The starting design was a 63-residue helical minibinder set against a PadR family transcriptional regulator from Methanothrix. All structures and binding effects described here were computed, and none has been tested by experiment.

Target sequence: MSLASVGGALIGEINLEQDDREEVLSRFVKPNKDILILSILGERPMCGYDLIKEIYRRYNVLLSQGAVYPILYSMVDDGILRSEYSRGNMRTKIYTLTPKGQEVMRRKIGKMVYALEYMLSFLKGSCSE

Starting binder sequence: QSSEEFIEALRRFLRENFGEEAEEQLDAALEEEAEEAEEELTDEEIILGAALNFMSVFAKFNQ

The predicted pose of the binder on its target:
Amino acid sequence: MSLASVGGALIGEINLEQDDREEVLSRFVKPNKDILILSILGERPMCGYDLIKEIYRRYNVLLSQGAVYPILYSMVDDGILRSEYSRGNMRTKIYTLTPKGQEVMRRKIGKMVYALEYMLSFLKGSCSE
Amino acid sequence: QSSEEFIEALRRFLRENFGEEAEEQLDAALEEEAEEAEEELTDEEIILGAALNFMSVFAKFNQ
Repeated sequence: MSLASVGGALIGEINLEQDDREEVLSRFVKPNKDILILSILGERPMCGYDLIKEIYRRYNVLLSQGAVYPILYSMVDDGILRSEYSRGNMRTKIYTLTPKGQEVMRRKIGKMVYALEYMLSFLKGSCSE
Repeated sequence: QSSEEFIEALRRFLRENFGEEAEEQLDAALEEEAEEAEEELTDEEIILGAALNFMSVFAKFNQ
């Protein structure tokens, strides 16, 4: 929530044309897949496919399974996520943030929001020099 | 002058939070974009490019 609103305010302060908004969103999403994955899973558990769909719905950026699943696997290995099978016939892994994952999410989002606010403050003239 | 001040502020942020390597990667990306431009960039284009490159470098170092 706060990540998206700060990003929107920054786009407005730069006086960005409507046509350029999709490019800006793409250039934000692709290098920040880990932060977005954490943010979305922080709202509710879901499988990797639903996560890819949710990123597409929010940002109009379609990430491949090859871009997303290795991150999920790494986060499980690091104890940031856990996975559980949902049901027998569907056998889909549902990913959930662990308590460690909640902490990592807060730290990464907090630093990103700080960086975005730093830029926004400068563009508004609050940060000179 | 505002685009130059903005870029210096971004460089300072990266240096203070991630060190000189992050700062240097921003500089390299900005130089490459300026060299590839077919026309002289406006201040607004420079600011947008700087913000986007900053976010890319930030994401790389904010592991």

Binder helices 1 and 3 formed most of the interface. From helix 1, F6, A9, L10 and F13 covered the target helix bearing Y114, A115, Y118, M119, F122 and L123. From helix 3, L48, L52, F54, M55 and F58 lay on a largely nonpolar surface that included target V24, F28, M112, A115 and L116. Binder E33 formed a salt bridge with target R27, and the backbone of binder N62 and Q63 hydrogen-bonded to target K108. Each mutant was made from, and compared with, the best binder so far, called the working design.

The first mutant, F6Y, added a hydroxyl to a ring that packed against target M119, F122 and L123. Predicted binding was much weaker, and the binder could not be placed reliably. This nonpolar patch may offer the hydroxyl no partner to make up for lost water.

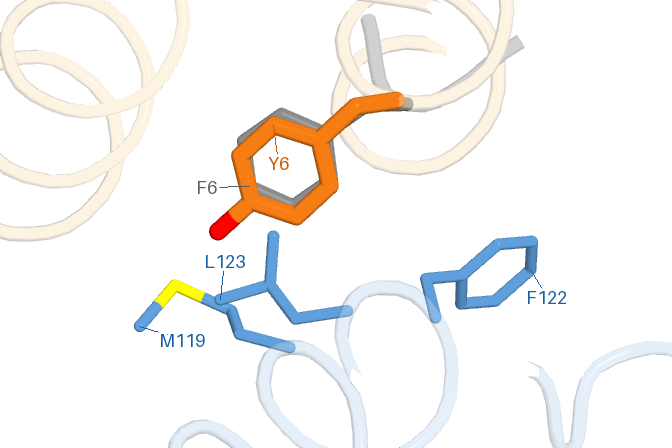
F6Y beside target M119, F122 and L123, with the old side chain gray, the new one orange and target residues blue. The close-ups each come from a single predicted structure, whose polar contacts are dashed; the text counts only contacts that most of the models share.

N53Q/M55I changed an asparagine that grazed target R27 and a methionine that lay against target F28, M112, L116 and M119. The mutant was a poorer predicted binder, with an uncertain pose. The shorter, β-branched isoleucine may have fitted the pocket badly, although neither substitution was tested alone.

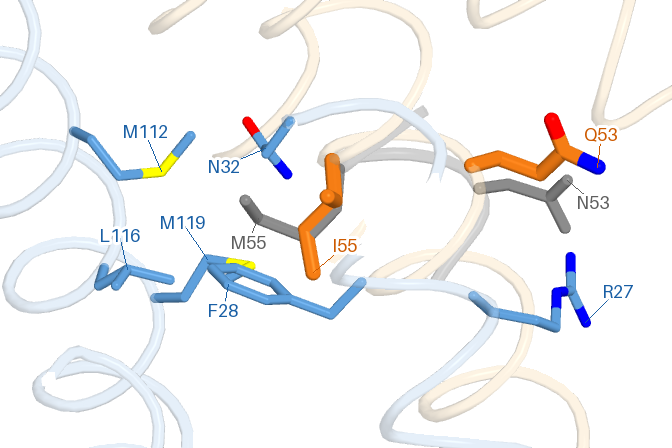
N53Q/M55I with target R27, F28, N32, M112, L116 and M119.

L26F/L52F replaced one leucine with no stable target contact and another, L52, that touched target V24 and R27. The predicted effect was negative. F52 kept the same partners and F26 found none, while binder L48 lost target I14. The added bulk may have shifted helix 3 without gaining anything in return.

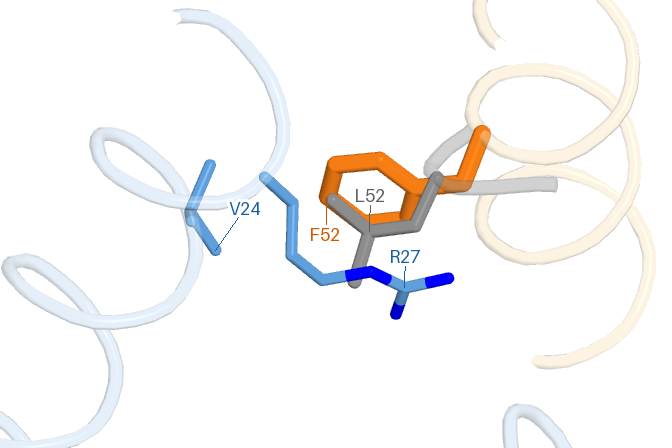
L52F with target V24 and R27.

M55F put an aromatic ring in place of the methionine among target F28, M112, L116 and M119. Predicted binding was improved, and the mutant became the working design. F55 retained those contacts and also reached target L10, suggesting that the ring filled the hydrophobic pocket more fully.

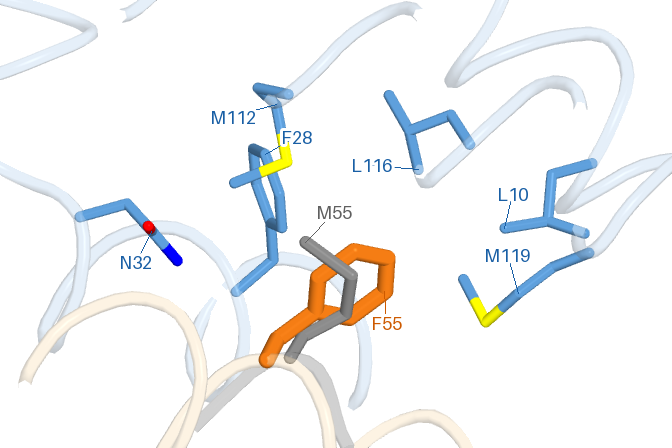
M55F with target L10, F28, N32, M112, L116 and M119.

A51M/F58V lengthened an alanine that only brushed target M119 and shortened a phenylalanine resting on target K111, M112 and A115. Predicted binding was stronger, and both substitutions were kept. M51 packed against target M119 and L123, while V58 held M112 and A115 but not K111. Nearby, binder L52 traded target V24 for F28. Moving bulk along helix 3 may have seated it better, but the credit could not be divided between the substitutions.

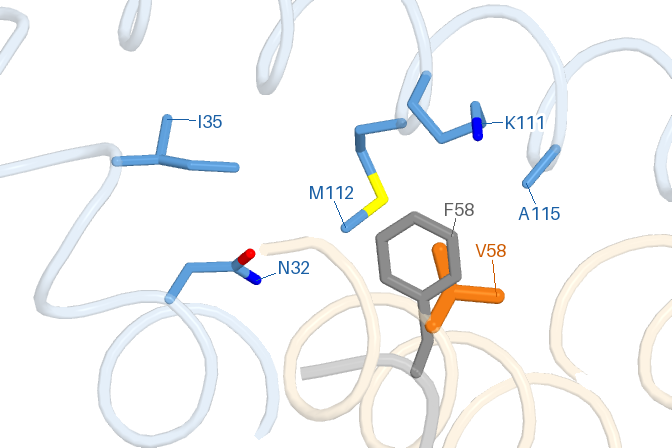
F58V with target N32, I35, K111, M112 and A115.

N62L replaced an asparagine that lay against target K108 and K111 and hydrogen-bonded to K108, including its backbone. Predicted binding was greatly reduced. Leucine touched target I35 and M112 as well as both lysines, but the hydrogen bonds disappeared, and binder F18 lost target K111. Extra nonpolar contact apparently could not replace the polar anchoring.

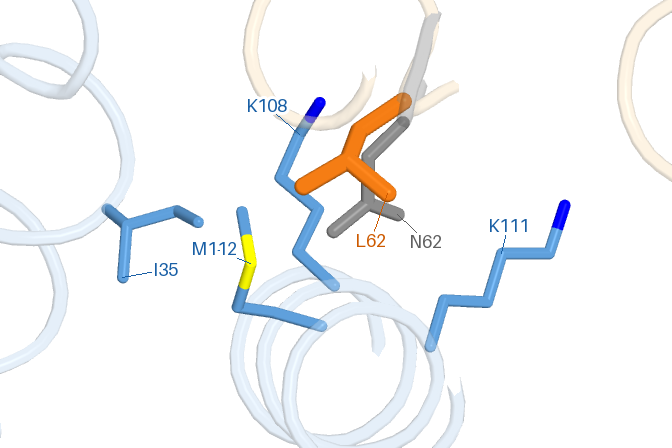
N62L with target I35, K108, K111 and M112.

Q1P altered the binder's N-terminal residue, which touched target S126. Predicted binding was essentially unchanged, and the working design stayed as it was. Proline leaned on target F122 instead, probably exchanging one peripheral contact for another of similar value.

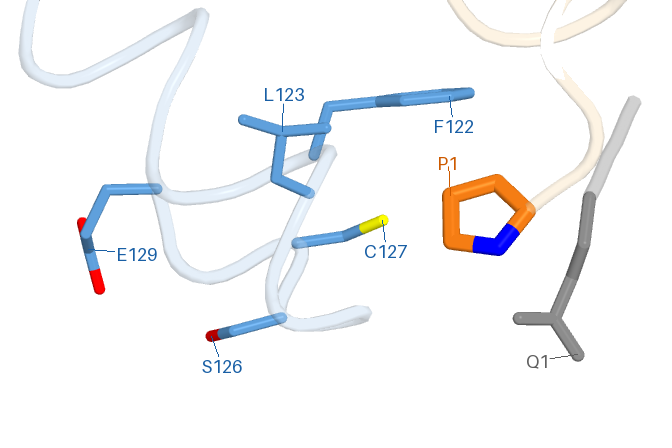
Q1P with target F122, L123, S126, C127 and E129.

Q1N/L10K shortened the same glutamine and placed a charge at binder L10, which packed on target M119. This was a far poorer predicted binder, with no dependable pose. Lysine was the likelier cause, since burying a charge against a nonpolar surface is costly, but it was not tested separately.

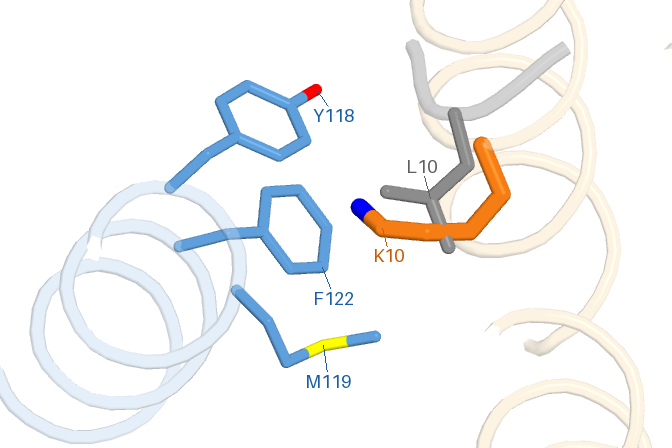
L10K with target Y118, M119 and F122.

A9R/V58A enlarged an alanine that sat against target Y118 and F122, with its backbone hydrogen-bonded to Y118, and trimmed the valine on target M112 and A115. The predicted effect was strongly negative, and the model did not settle on a binding mode. Arginine may have crowded the close approach of helix 1, alanine may have left a gap under helix 3, or both.

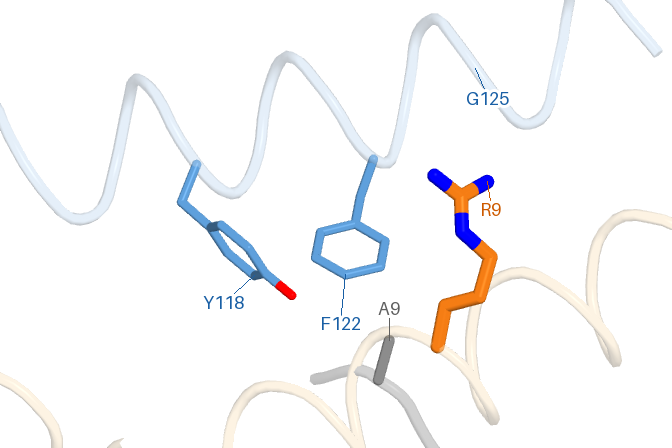
A9R with target Y118, F122 and G125.

N62D exchanged the amide that hydrogen-bonded to target K108 for a carboxylate. Predicted binding was weaker. D62 formed a salt bridge with target K111, which also bonded to the backbone of binder V58 and F61, but the K108 bonds were lost, as was the backbone bond from binder Q63 to target R107. Like leucine, aspartate has no side-chain hydrogen-bond donor, which may explain why neither matched asparagine.

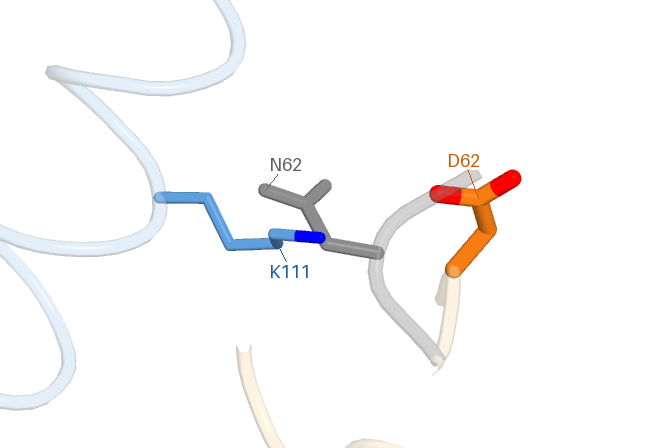
N62D with target K111, the old binder overlaid on the new pose.

L52I moved the branch point of a side chain that touched target R27 and F28. The predicted effect was neutral, and the substitution was not retained. I52 kept R27 and lost F28, so the latter contact probably contributed little.

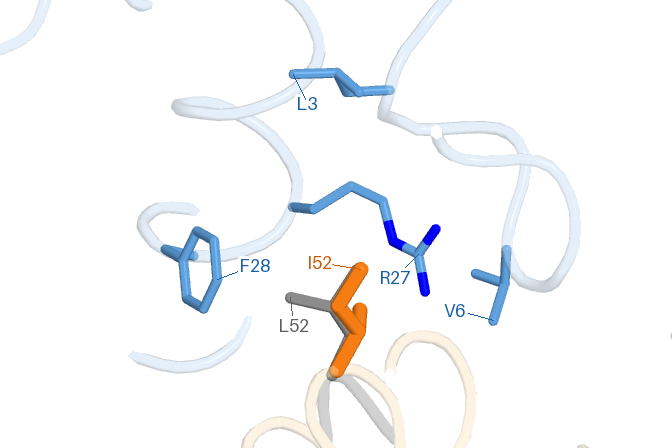
L52I with target L3, V6, R27 and F28.

A59N introduced an amide where alanine had rested on target P31. The mutant was a better predicted binder and became the working design. N59 hydrogen-bonded to target N32 and D34 and packed against I35 and M112, while binder M51 gained target L10 and I14. Asparagine seemed to suit this boundary between polar and nonpolar surface, reaching partners that a methyl group could not bond to.

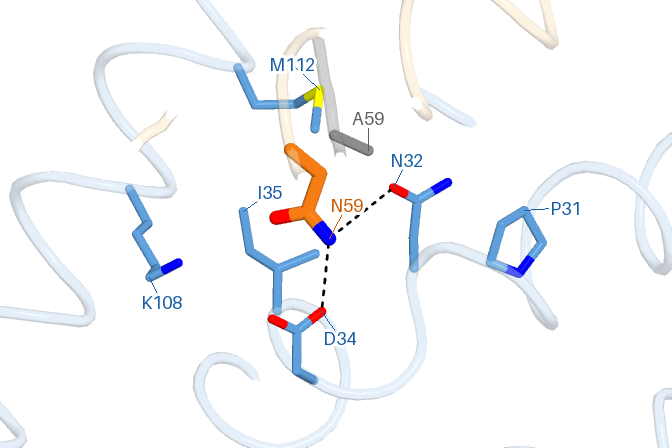
A59N with target P31, N32, D34, I35, K108 and M112.

Q1P/F55M revisited the N-terminal glutamine, by then without a stable contact, and restored methionine in place of the ring touching target V6, F28, M112, L116 and M119. Predicted binding was improved, and both substitutions were carried forward. P1 packed on target F122, M55 touched target L10, F28 and L116, and binder N59 swapped its bond to target N32 for one to the P31 backbone. The contacts did not clearly explain the gain. Proline had been neutral earlier and phenylalanine favorable, so the preference at position 55 may have shifted once positions 51, 58 and 59 had changed.

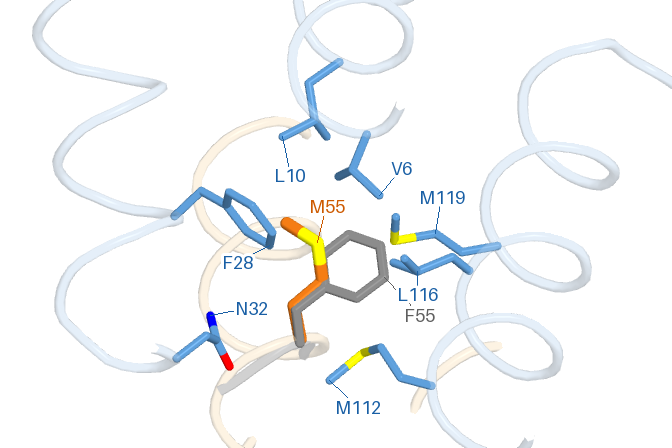
F55M with target V6, L10, F28, N32, M112, L116 and M119.

F6M/F54L removed two aromatic rings, one on target M119, F122 and L123 and the other on target A115 and M119. Predicted binding was sharply reduced. M6 kept the same neighbors, but L54 no longer reached A115, and binder M51, M55 and N59 lost target L123, L10 and M112, respectively. Despite some new contacts elsewhere, the smaller side chains probably filled the core less well; their separate effects were unresolved.

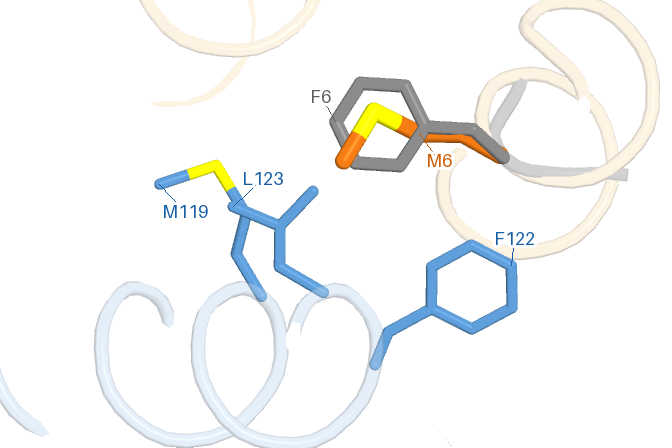
F6M with target M119, F122 and L123.

F6Y/L10I combined tyrosine at the patch formed by target M119, F122 and L123 with isoleucine in place of the binder leucine on M119. Predicted binding was much weaker. Y6 stayed on the patch, but I10 made no stable contact, and binder M51 and M55 lost target L123 and L10, respectively. Tyrosine alone had already been strongly unfavorable, so any added cost of isoleucine remained unclear.

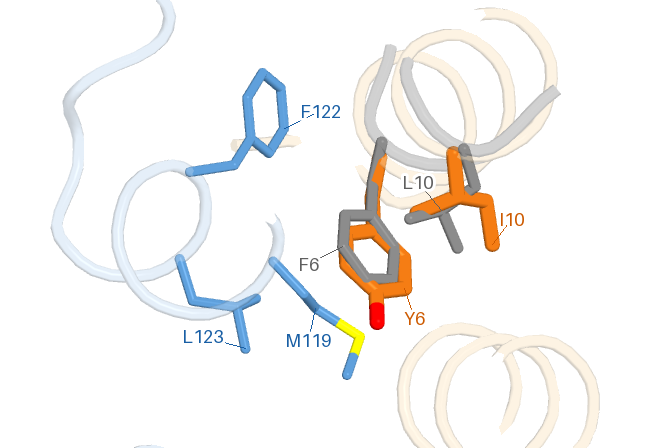
F6Y/L10I with target M119, F122 and L123.

F13Y/F18Q made two phenylalanines more polar: F13, against target Y114, A115 and Y118, and F18, against target K111. The result was a much poorer predicted binder whose placement was uncertain. Either substitution could have weakened the nonpolar cover over this target helix, including the hydrocarbon stem of the lysine.

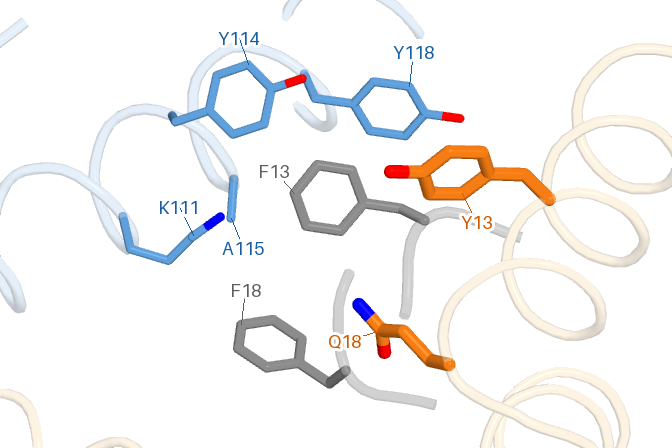
F13Y/F18Q with target K111, Y114, A115 and Y118, the mutant overlaid on the earlier design's pose.

S56Y/N59K enlarged a serine at the margin of target P31 and N32 and replaced the asparagine bonded to target D34 and the P31 backbone. The predicted effect was large and negative, and no reliable pose emerged. Although lysine could in principle pair with D34, these long or bulky side chains may not have fitted so near the target loop.

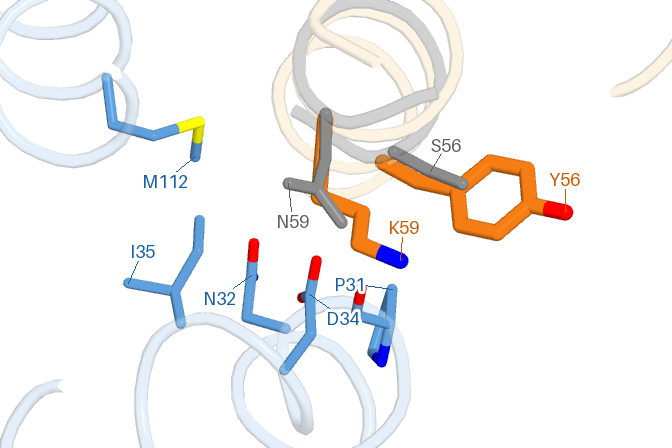
S56Y/N59K with target P31, N32, D34, I35 and M112.

E44W/L48W placed tryptophans at a glutamate that skimmed target I14 and a leucine that packed on target V24. Predicted binding was far weaker. W44 found no lasting partner and W48 touched only V24, while binder M51, L52 and M55 lost target L123, F28 and L10, respectively. Bulk at this end of helix 3 may have disturbed the packing farther along it.

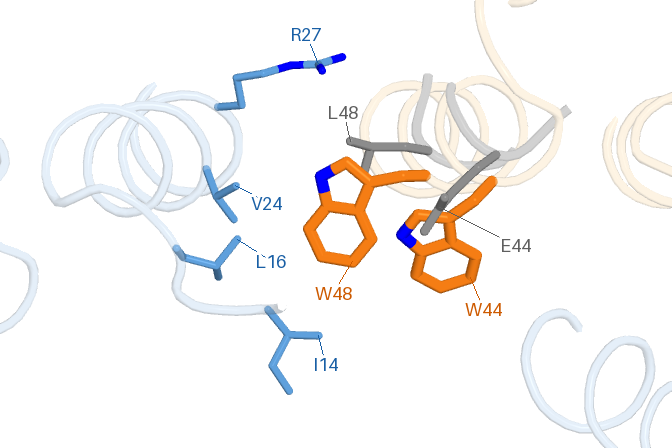
E44W/L48W with target I14, L16, V24 and R27.

The best design overall was the one produced by Q1P/F55M. It differed from the start by Q1P/A51M/F58V/A59N, with position 55 back at methionine. It was a much better predicted binder than the starting design, and its interface was modeled with confidence.

Final binder sequence: PSSEEFIEALRRFLRENFGEEAEEQLDAALEEEAEEAEEELTDEEIILGAMLNFMSVVNKFNQ

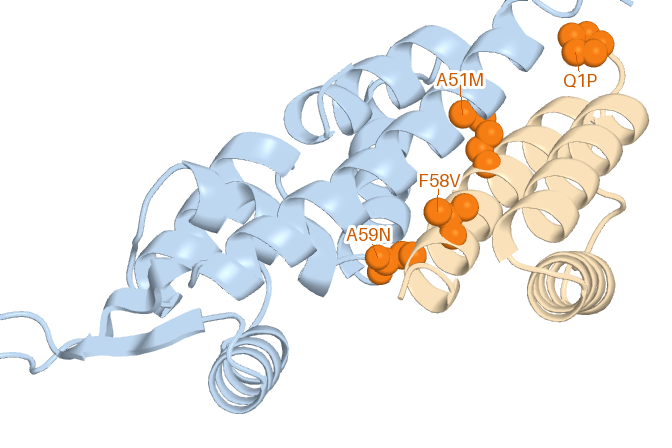
The final complex, with the target pale blue, the binder pale orange and side chains that differ from the start as orange spheres.

For this target, the predictions favored a closely fitted hydrophobic core with polar anchors at one end. On binder helix 1, they favored phenylalanine at 6 and 13, a small residue at 9 and leucine at 10, covering the target helix from Y114 to L123, with binder F18 on target K111. On helix 3, they favored methionine at 51, phenylalanine at 54, methionine or phenylalanine at 55 depending on its neighbors, and valine at 58, with leucine at 48 and leucine or isoleucine at 52. The preferred anchors were neutral amides: binder N59 for target D34 and the P31 backbone, and binder N62 for target K108.

The predictions disfavored a hydroxyl at binder position 6 and either leucine or aspartate at 62. On the less direct evidence of paired substitutions, they also disfavored charged or polar groups in the helix 1 contact face, smaller side chains at 6 and 54, isoleucine at 55, alanine at 58, lysine at 59, and large aromatics at 44, 48, 52 and 56.